# Fitting a nanobody to a mycobacterial antitoxin

The site on this Mycobacteriaceae type II toxin-antitoxin system antitoxin, of the prevent-host-death family, poses a mixed chemical problem. Aliphatic side chains and a tryptophan lie among glutamate, lysine and arginines, so a binder must cover greasy surface while accommodating nearby charges.

Target sequence: MHISVTTIGIGQLRSDTRCYLDRAESGEVFEVLRRGKPVARLRKVDHSQHVHGNKVSLADLRACAGRLLGRVAAGETITIEHHGRPVAALQPWALPERVEPSRIQAGYGHTAVS

Starting nanobody: QVQLQESGGGLVQPGGSLRLSCAASGSLSSLTSSGWYRQAPGKQRELVAAITFNDYTAYADSVKGRFTISRDNAKNTVYLQMNSLKPEDTAVYYCTAYDLATNKGYWGQGTQVTVSS

Computed backbone of the complex, before any changes:
């Protein structure tokens, strides 16, 4: 199976949310633009990973895409559920660096995330 | 295994130019998106420029018209041409790449750019 990658805008994601979630669940990866800048990737959730926190429904994503992408651009990963099942995730376009809780320092940036 | 190494940073006077390079020491697929981020002391890391897997480019508003991102796939290198530099451009600049085929992301160690008279 080949990896299909597509660039979409926040408007496309909002207006055809169910379609993009179905395609992401089937393995397609989307790089999401807001105001012409990449802010997120939408892709299939890995069910073998620990999933907790930051969950929203398909309806929430459709209604609040702008606020949700703002949170993602700030570093949050958001899991999207349909009928209570995780189907996709929005991850930050730039993966978060590892930081100490009480300060932020420029340092080694070797981060590989799968 | 991929490692990213930035080069080309340094001290420059206002109005000057620098070209940053980000070389990858390994195989990245043709489905790789890359970018430059910067972080000044006490500030959050911010996107400076991006070049997506399909060659779409984007820039922070504060650098648009002055900075240009480009990529040479034969050399596995991404560049940031920085012109008309200002003191507020002073920061550590970090290169990043995300290989969409392998679902792996990478950061370089950073290179310091200092713009001061």
């Amino acid at each position: 199976m080949h990896i299909s990658v597509t660039t979409i805008g926040i408007g496309q994601l909002r207006s055809d949310t169910r379609c993009y979630l179905d395609r992401a669940e089937s393995g397609e990866v989307f790089e999401v633009l807001r105001r012409g800048k990449p802010v997120a990737r939408l892709r299939k959730v890995d069910h073998s990973q620990h999933v907790h926190g930051n969950k929203v429904s398909l309806a929430d994503l459709r209604a609040c895409a702008g606020r949700l992408l703002g949170r993602v651009a700030a570093g949050e990963t958001i899991t999207i559920e349909h009928h209570g099942r995780p189907v996709a995730a929005l991850q930050p376009w730039a993966l978060p660096e590892r930081v100490e809780p009480s300060r932020i320092q420029a340092g080694y940036g070797h981060t590989a995330v799968s | 295994q991929v490692q990213l190494q930035e080069s080309g940073g340094g001290l420059v006077q206002p109005g000057g130019s620098l070209r940053l390079s980000c070389a990858a020491s390994g195989s990245l697929s043709s489905l790789t998106s890359s970018g430059w981020y910067r972080q000044a002391p006490g500030k959050q890391r911010e996107l400076v420029a991006a070049i997506t897997f399909n060659d779409y480019t984007a820039y922070a508003d504060s650098v648009k018209g002055r900075f240009t991102i480009s990529r040479d796939n034969a050399k596995n290198t991404v560049y940031l041409q920085m012109n008309s530099l200002k003191p507020e451009d002073t920061a550590v600049y970090y290169c990043t790449a995300y290989d969409l085929a392998t679902n792996k992301g990478y950061w370089g160690q950073g290179t310091q750019v200092t713009v001061s008279s």

All structures here are modelled, and all binding effects are predicted by scoring those models, with nothing measured. Numbering runs sequentially along each chain and follows no antibody scheme. Each candidate is compared with the parent sequence, the best so far, and its substitution is kept only if it comes out ahead.

## Serine 34 to threonine

Ser34, in the binder's CDR1, only grazes target Trp93. Threonine here comes out behind in the prediction. It makes the same marginal contact, and binder Trp107 gains target Glu97, so the contacts leave the result unexplained.

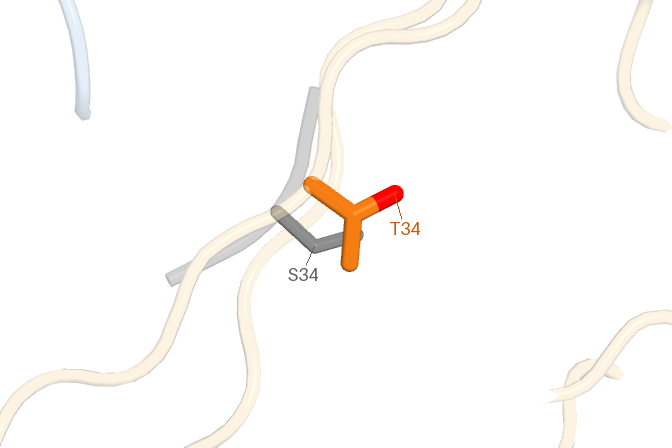
Serine 34 to threonine, with the old side chain gray and the new orange; target residues, blue in close-ups, are too distant to appear here. Dashes in these pictures mark polar contacts in a single prediction; only those that persist from model to model count as bonds in the text.

## Leucine 31 to phenylalanine

Leu31 of CDR1 brushes target Ile3 and Val5. With phenylalanine, computed binding goes down. The ring rests against both residues, but the nanobody shifts and its Phe53 loses target Glu31, which may outweigh the added packing.

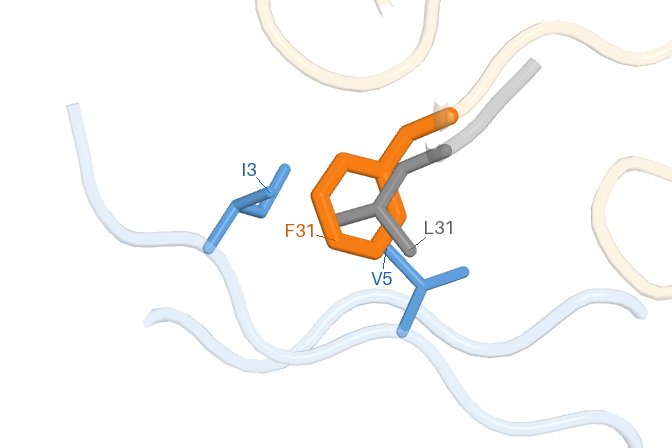
Leucine 31 to phenylalanine beside target Ile3 and Val5.

## Asparagine 103 to glutamine

In CDR3, Asn103 lies against target Arg43 and hydrogen-bonds to it. Glutamine is computed to be unfavorable. The packing survives without the hydrogen bond, probably because the extra methylene misplaces the amide. Binder Leu100 also loses target Glu31.

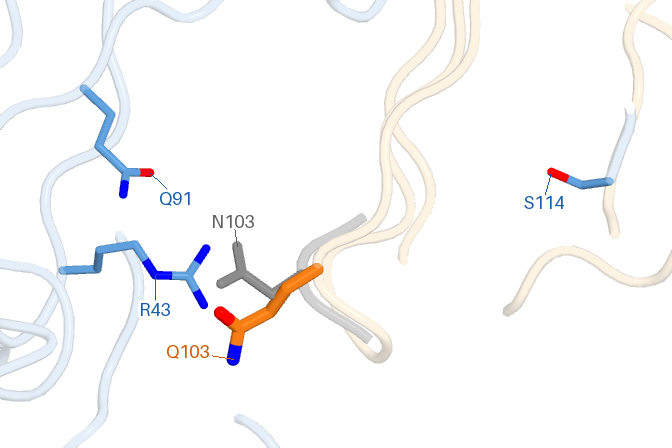
Asparagine 103 to glutamine with target Arg43, Gln91 and Ser114.

## Tyrosine 56 to aspartate

Tyr56 of CDR2 covers target Leu33 and Gly36 and hydrogen-bonds to the glycine's backbone. The aspartate candidate is far inferior by the score. Its short, charged side chain loses these contacts and merely skims target Thr7. The pose shifts, breaking the salt bridge from binder Asp61 to target Lys37, which suggests that the tyrosine helps position the whole nanobody.

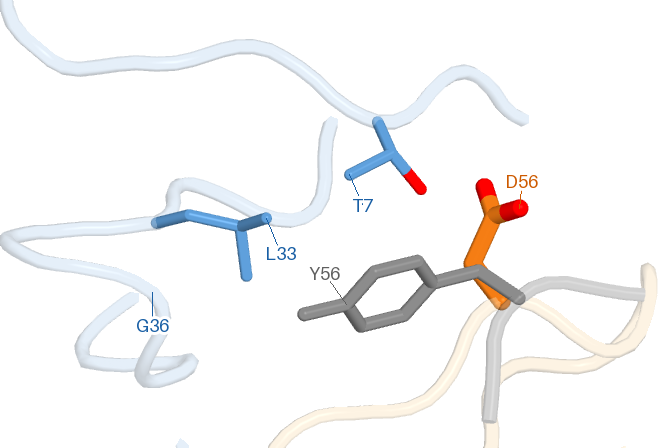
Tyrosine 56 to aspartate near target Thr7, Leu33 and Gly36.

## Glycine 105 to methionine

Gly105 in CDR3 sits just within reach of target Leu95. Methionine is predicted to be strongly deleterious. The complex cannot be modelled reliably, so no contacts explain this; the loop may need glycine's small size or backbone freedom.

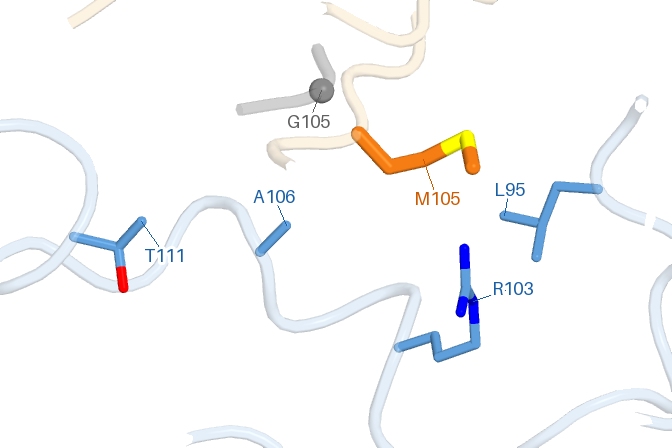
Glycine 105 to methionine with target Leu95, Arg103, Ala106 and Thr111.

## Alanine 58 to valine

Ala58 of CDR2 rests against target Lys37. Valine comes out far behind in the prediction. It meets target Pro38 instead, binder Ala50 loses that proline, and the binder's Asp61 salt bridge breaks as the pose moves. The branched side chain seems too bulky here.

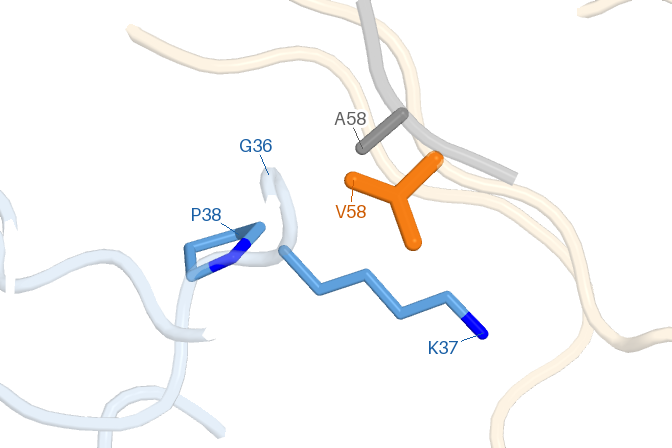
Alanine 58 to valine beside target Gly36, Lys37 and Pro38.

## Alanine 58 to glycine

Glycine removes the binder methyl group that meets target Lys37. Computed binding goes down sharply. Only faint contact with target Lys37 and Pro38 remains, and binder Tyr56 loses target Gly36 in the shifted pose. Taken with valine, this points to an alanine-sized space.

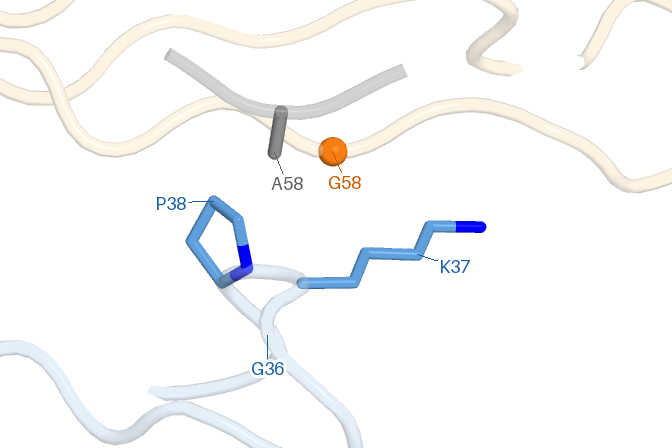
Alanine 58 to glycine with target Gly36, Lys37 and Pro38.

## Leucine 31 to histidine

Histidine replaces the binder leucine that lightly touches target Ile3 and Val5. This candidate is inferior by the score. Contact stays marginal, the pose shifts, and binder Phe53 again loses target Glu31. Both rings tried here appear to disturb the neighboring packing.

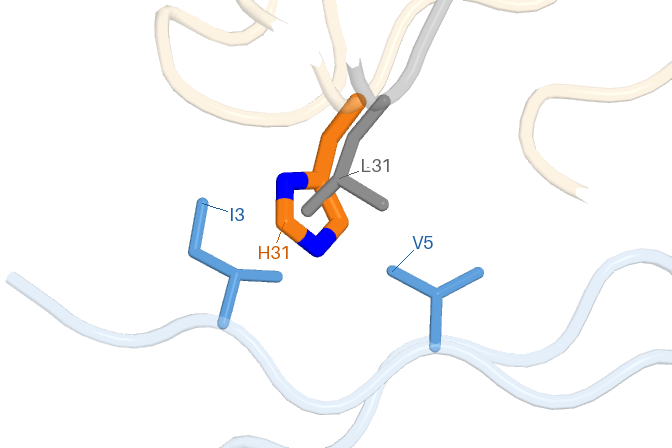
Leucine 31 to histidine near target Ile3 and Val5.

## Threonine 52 to histidine

Thr52 in CDR2 scarcely reaches target Glu31. Histidine is computed to be highly unfavorable. It hydrogen-bonds to Glu31 and contacts target Pro38 and Trp93, but the nanobody moves: its Ser33 loses the bond to Glu31, and its Tyr37 leaves target Trp93 and Ala94. The new contacts apparently displace more valuable ones.

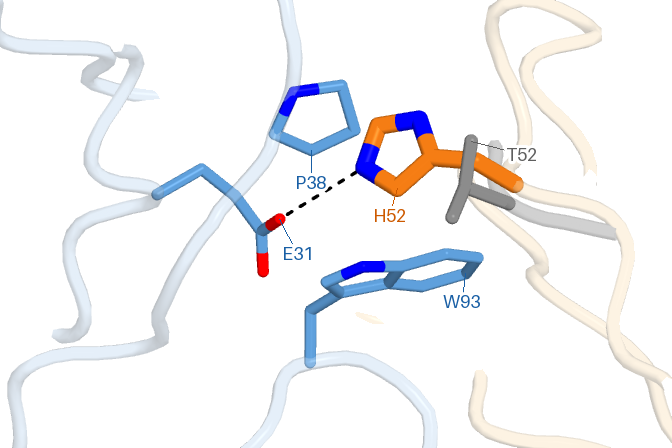
Threonine 52 to histidine, with the old binder laid onto the new pose, near target Glu31, Pro38 and Trp93.

## Phenylalanine 53 to serine

Phe53 of CDR2 spans target Val5, Thr6 and Glu31. Serine is predicted to be deleterious. In a shifted pose its backbone hydrogen-bonds to Glu31, which probably cannot repay the loss of the ring's broad coverage.

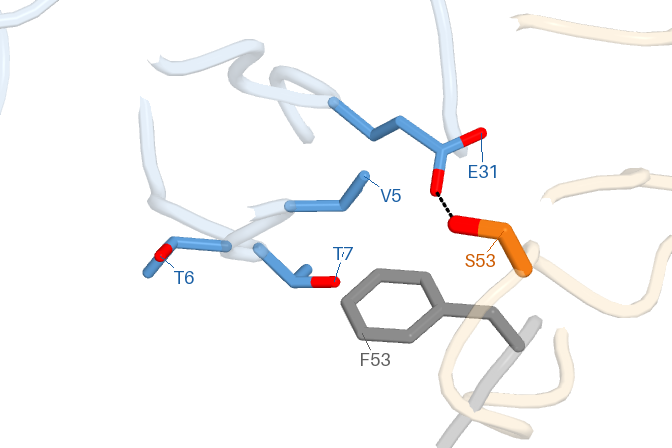
Phenylalanine 53 to serine with target Val5, Thr6, Thr7 and Glu31.

## Tyrosine 98 to phenylalanine

Tyr98 in CDR3 lies against target Arg41 and Leu95 and hydrogen-bonds to target Arg43 and Gln91. Phenylalanine comes out ahead in the prediction and enters the parent sequence. The ring keeps only Arg41, while binder Trp107 gains packing with target Leu95 and binder Tyr37 loses target Trp93. Perhaps the hydroxyl's hydrogen bonds do not cover the cost of removing it from water.

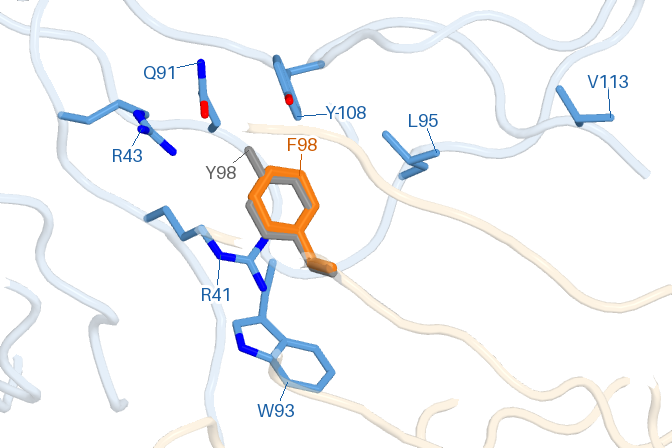
Tyrosine 98 to phenylalanine among target Arg41, Arg43, Gln91 and Leu95.

## Leucine 100 to valine

In the new parent sequence, Leu100 of CDR3 contacts target Val5 and Glu31. With valine, computed binding goes up, and the substitution is carried forward alongside Phe98. Val100 nestles against target Val5 and Val29, and its backbone hydrogen-bonds to target Arg43. The shorter side chain plausibly lets the loop settle closer as the pose adjusts.

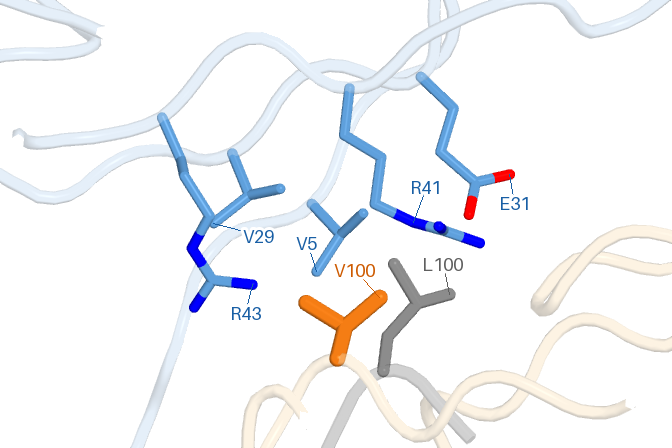
Leucine 100 to valine with target Val5, Val29, Glu31 and Arg43.

## Threonine 96 to isoleucine

Thr96 of CDR3 makes glancing contact with target Trp93 and Ala94. Isoleucine is computed to be unfavorable. It engages Trp93 more fully, but binder Trp107 loses Ala94, suggesting that the added bulk nudges the nanobody out of place.

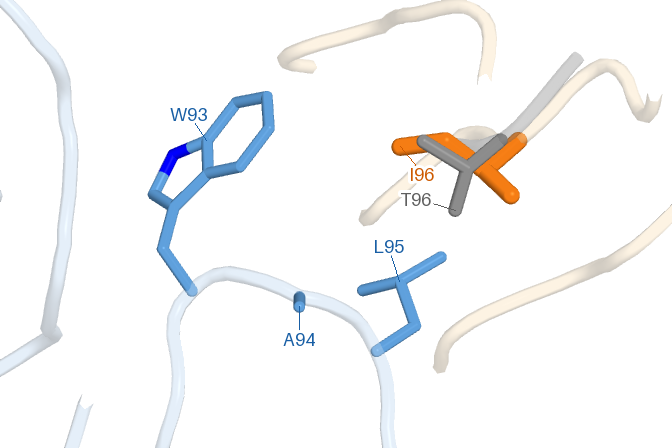
Threonine 96 to isoleucine beside target Trp93, Ala94 and Leu95.

## Glycine 35 to glutamine

Gly35 in CDR1 hardly meets target Trp93. The glutamine candidate falls far behind in the prediction. Its side chain reaches target Trp93 and Ala94, but binder Tyr37, Ala50 and Phe53 lose target Ala94, Pro38 and Thr6, respectively. Glycine likely leaves room that the target loop needs.

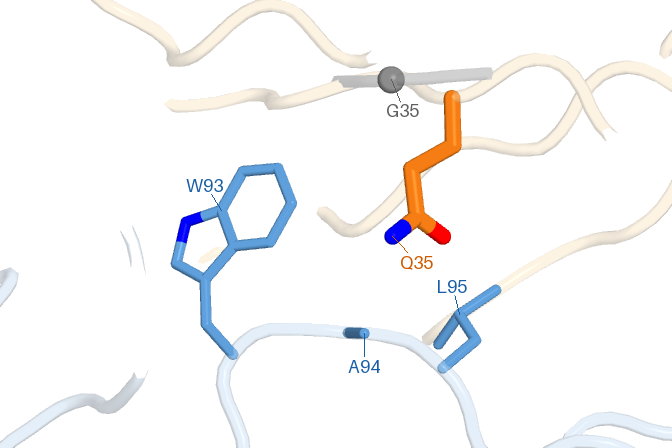
Glycine 35 to glutamine near target Trp93, Ala94 and Leu95.

## Tyrosine 56 to tryptophan

Tryptophan enlarges the binder ring that covers target Leu33 and Gly36. Computed binding drops steeply. Leu33 stays covered, but the pose shifts, and both packing and hydrogen bonding with Gly36 disappear. Together with aspartate, this implies that the position needs tyrosine's particular pairing of ring and hydroxyl.

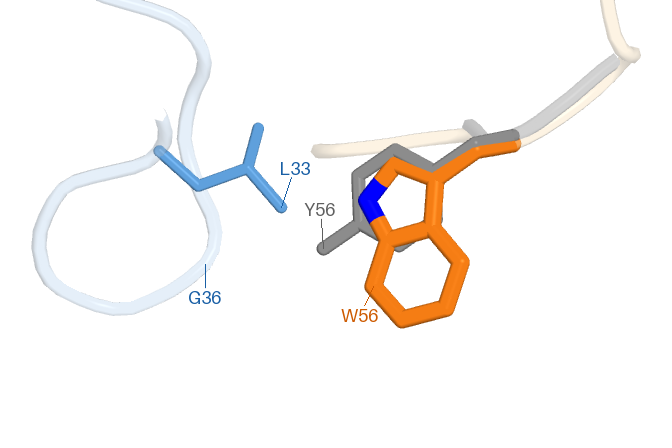
Tyrosine 56 to tryptophan with target Leu33 and Gly36.

## Asparagine 54 to aspartate

Asn54 of CDR2 lies at the edge of contact with target Thr7. Aspartate is inferior by the score. It hydrogen-bonds to Thr7, but binder Trp107 loses target Ala94 and trades its bond to the target's Leu95 backbone for one to Pro96. That rearrangement may cost more than the new bond provides.

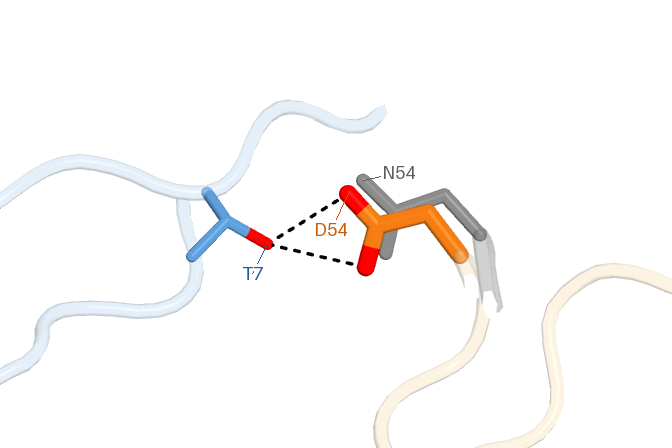
Asparagine 54 to aspartate beside target Thr7.

## Serine 33 to glycine

Ser33 in CDR1 hydrogen-bonds to target Glu31 and leans on target Trp93. Glycine is predicted to be deleterious. Both contacts fade, and binder Phe53 loses packing with target Thr6 and Glu31, although its backbone now bonds to the glutamate. The serine hydroxyl probably helps hold this region in register.

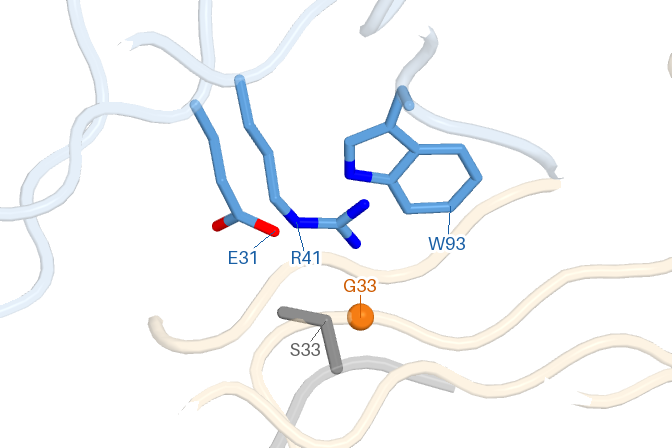
Serine 33 to glycine with target Glu31, Arg41 and Trp93.

## The resulting design

The best design carries tyrosine 98 to phenylalanine and leucine 100 to valine. It comes out ahead of the starting nanobody in the prediction, with a confidently modelled interface.

Final sequence: QVQLQESGGGLVQPGGSLRLSCAASGSLSSLTSSGWYRQAPGKQRELVAAITFNDYTAYADSVKGRFTISRDNAKNTVYLQMNSLKPEDTAVYYCTAFDVATNKGYWGQGTQVTVSS

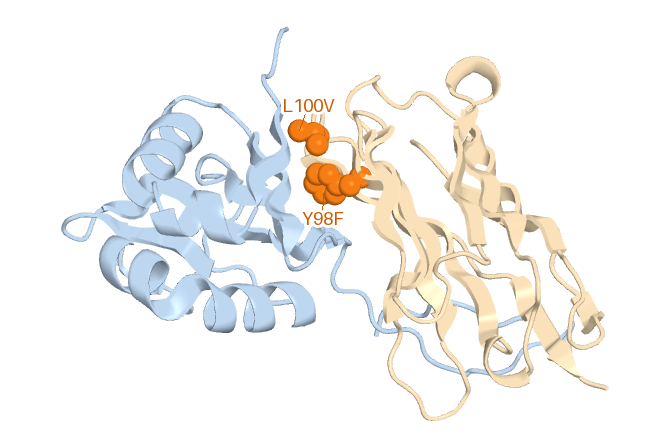
The final complex, with the target pale blue, the binder pale orange, and binder Phe98 and Val100 as orange spheres.

## What this target wants

The predictions favor nonpolar side chains at two CDR3 positions: phenylalanine at 98 against target Arg41, and a compact valine at 100 against target Val5 and Val29. They also favor keeping the binder's aromatic Phe53 and Tyr56, and its short hydrogen-bonding Ser33 and Asn103, which meet target Glu31 and Arg43. Framework residues Tyr37, Asp61 and Trp107 contact target Ala94, Lys37 and Leu95, respectively, though no candidate tests them directly.

In the binder, the predictions prefer glycine at 35 and 105 and alanine at 58. They disfavor rings at 31, aspartate at 54, and the larger side chains tried at 34, 52 and 96. The recurring thing to avoid is a new local contact that comes at the expense of established ones elsewhere.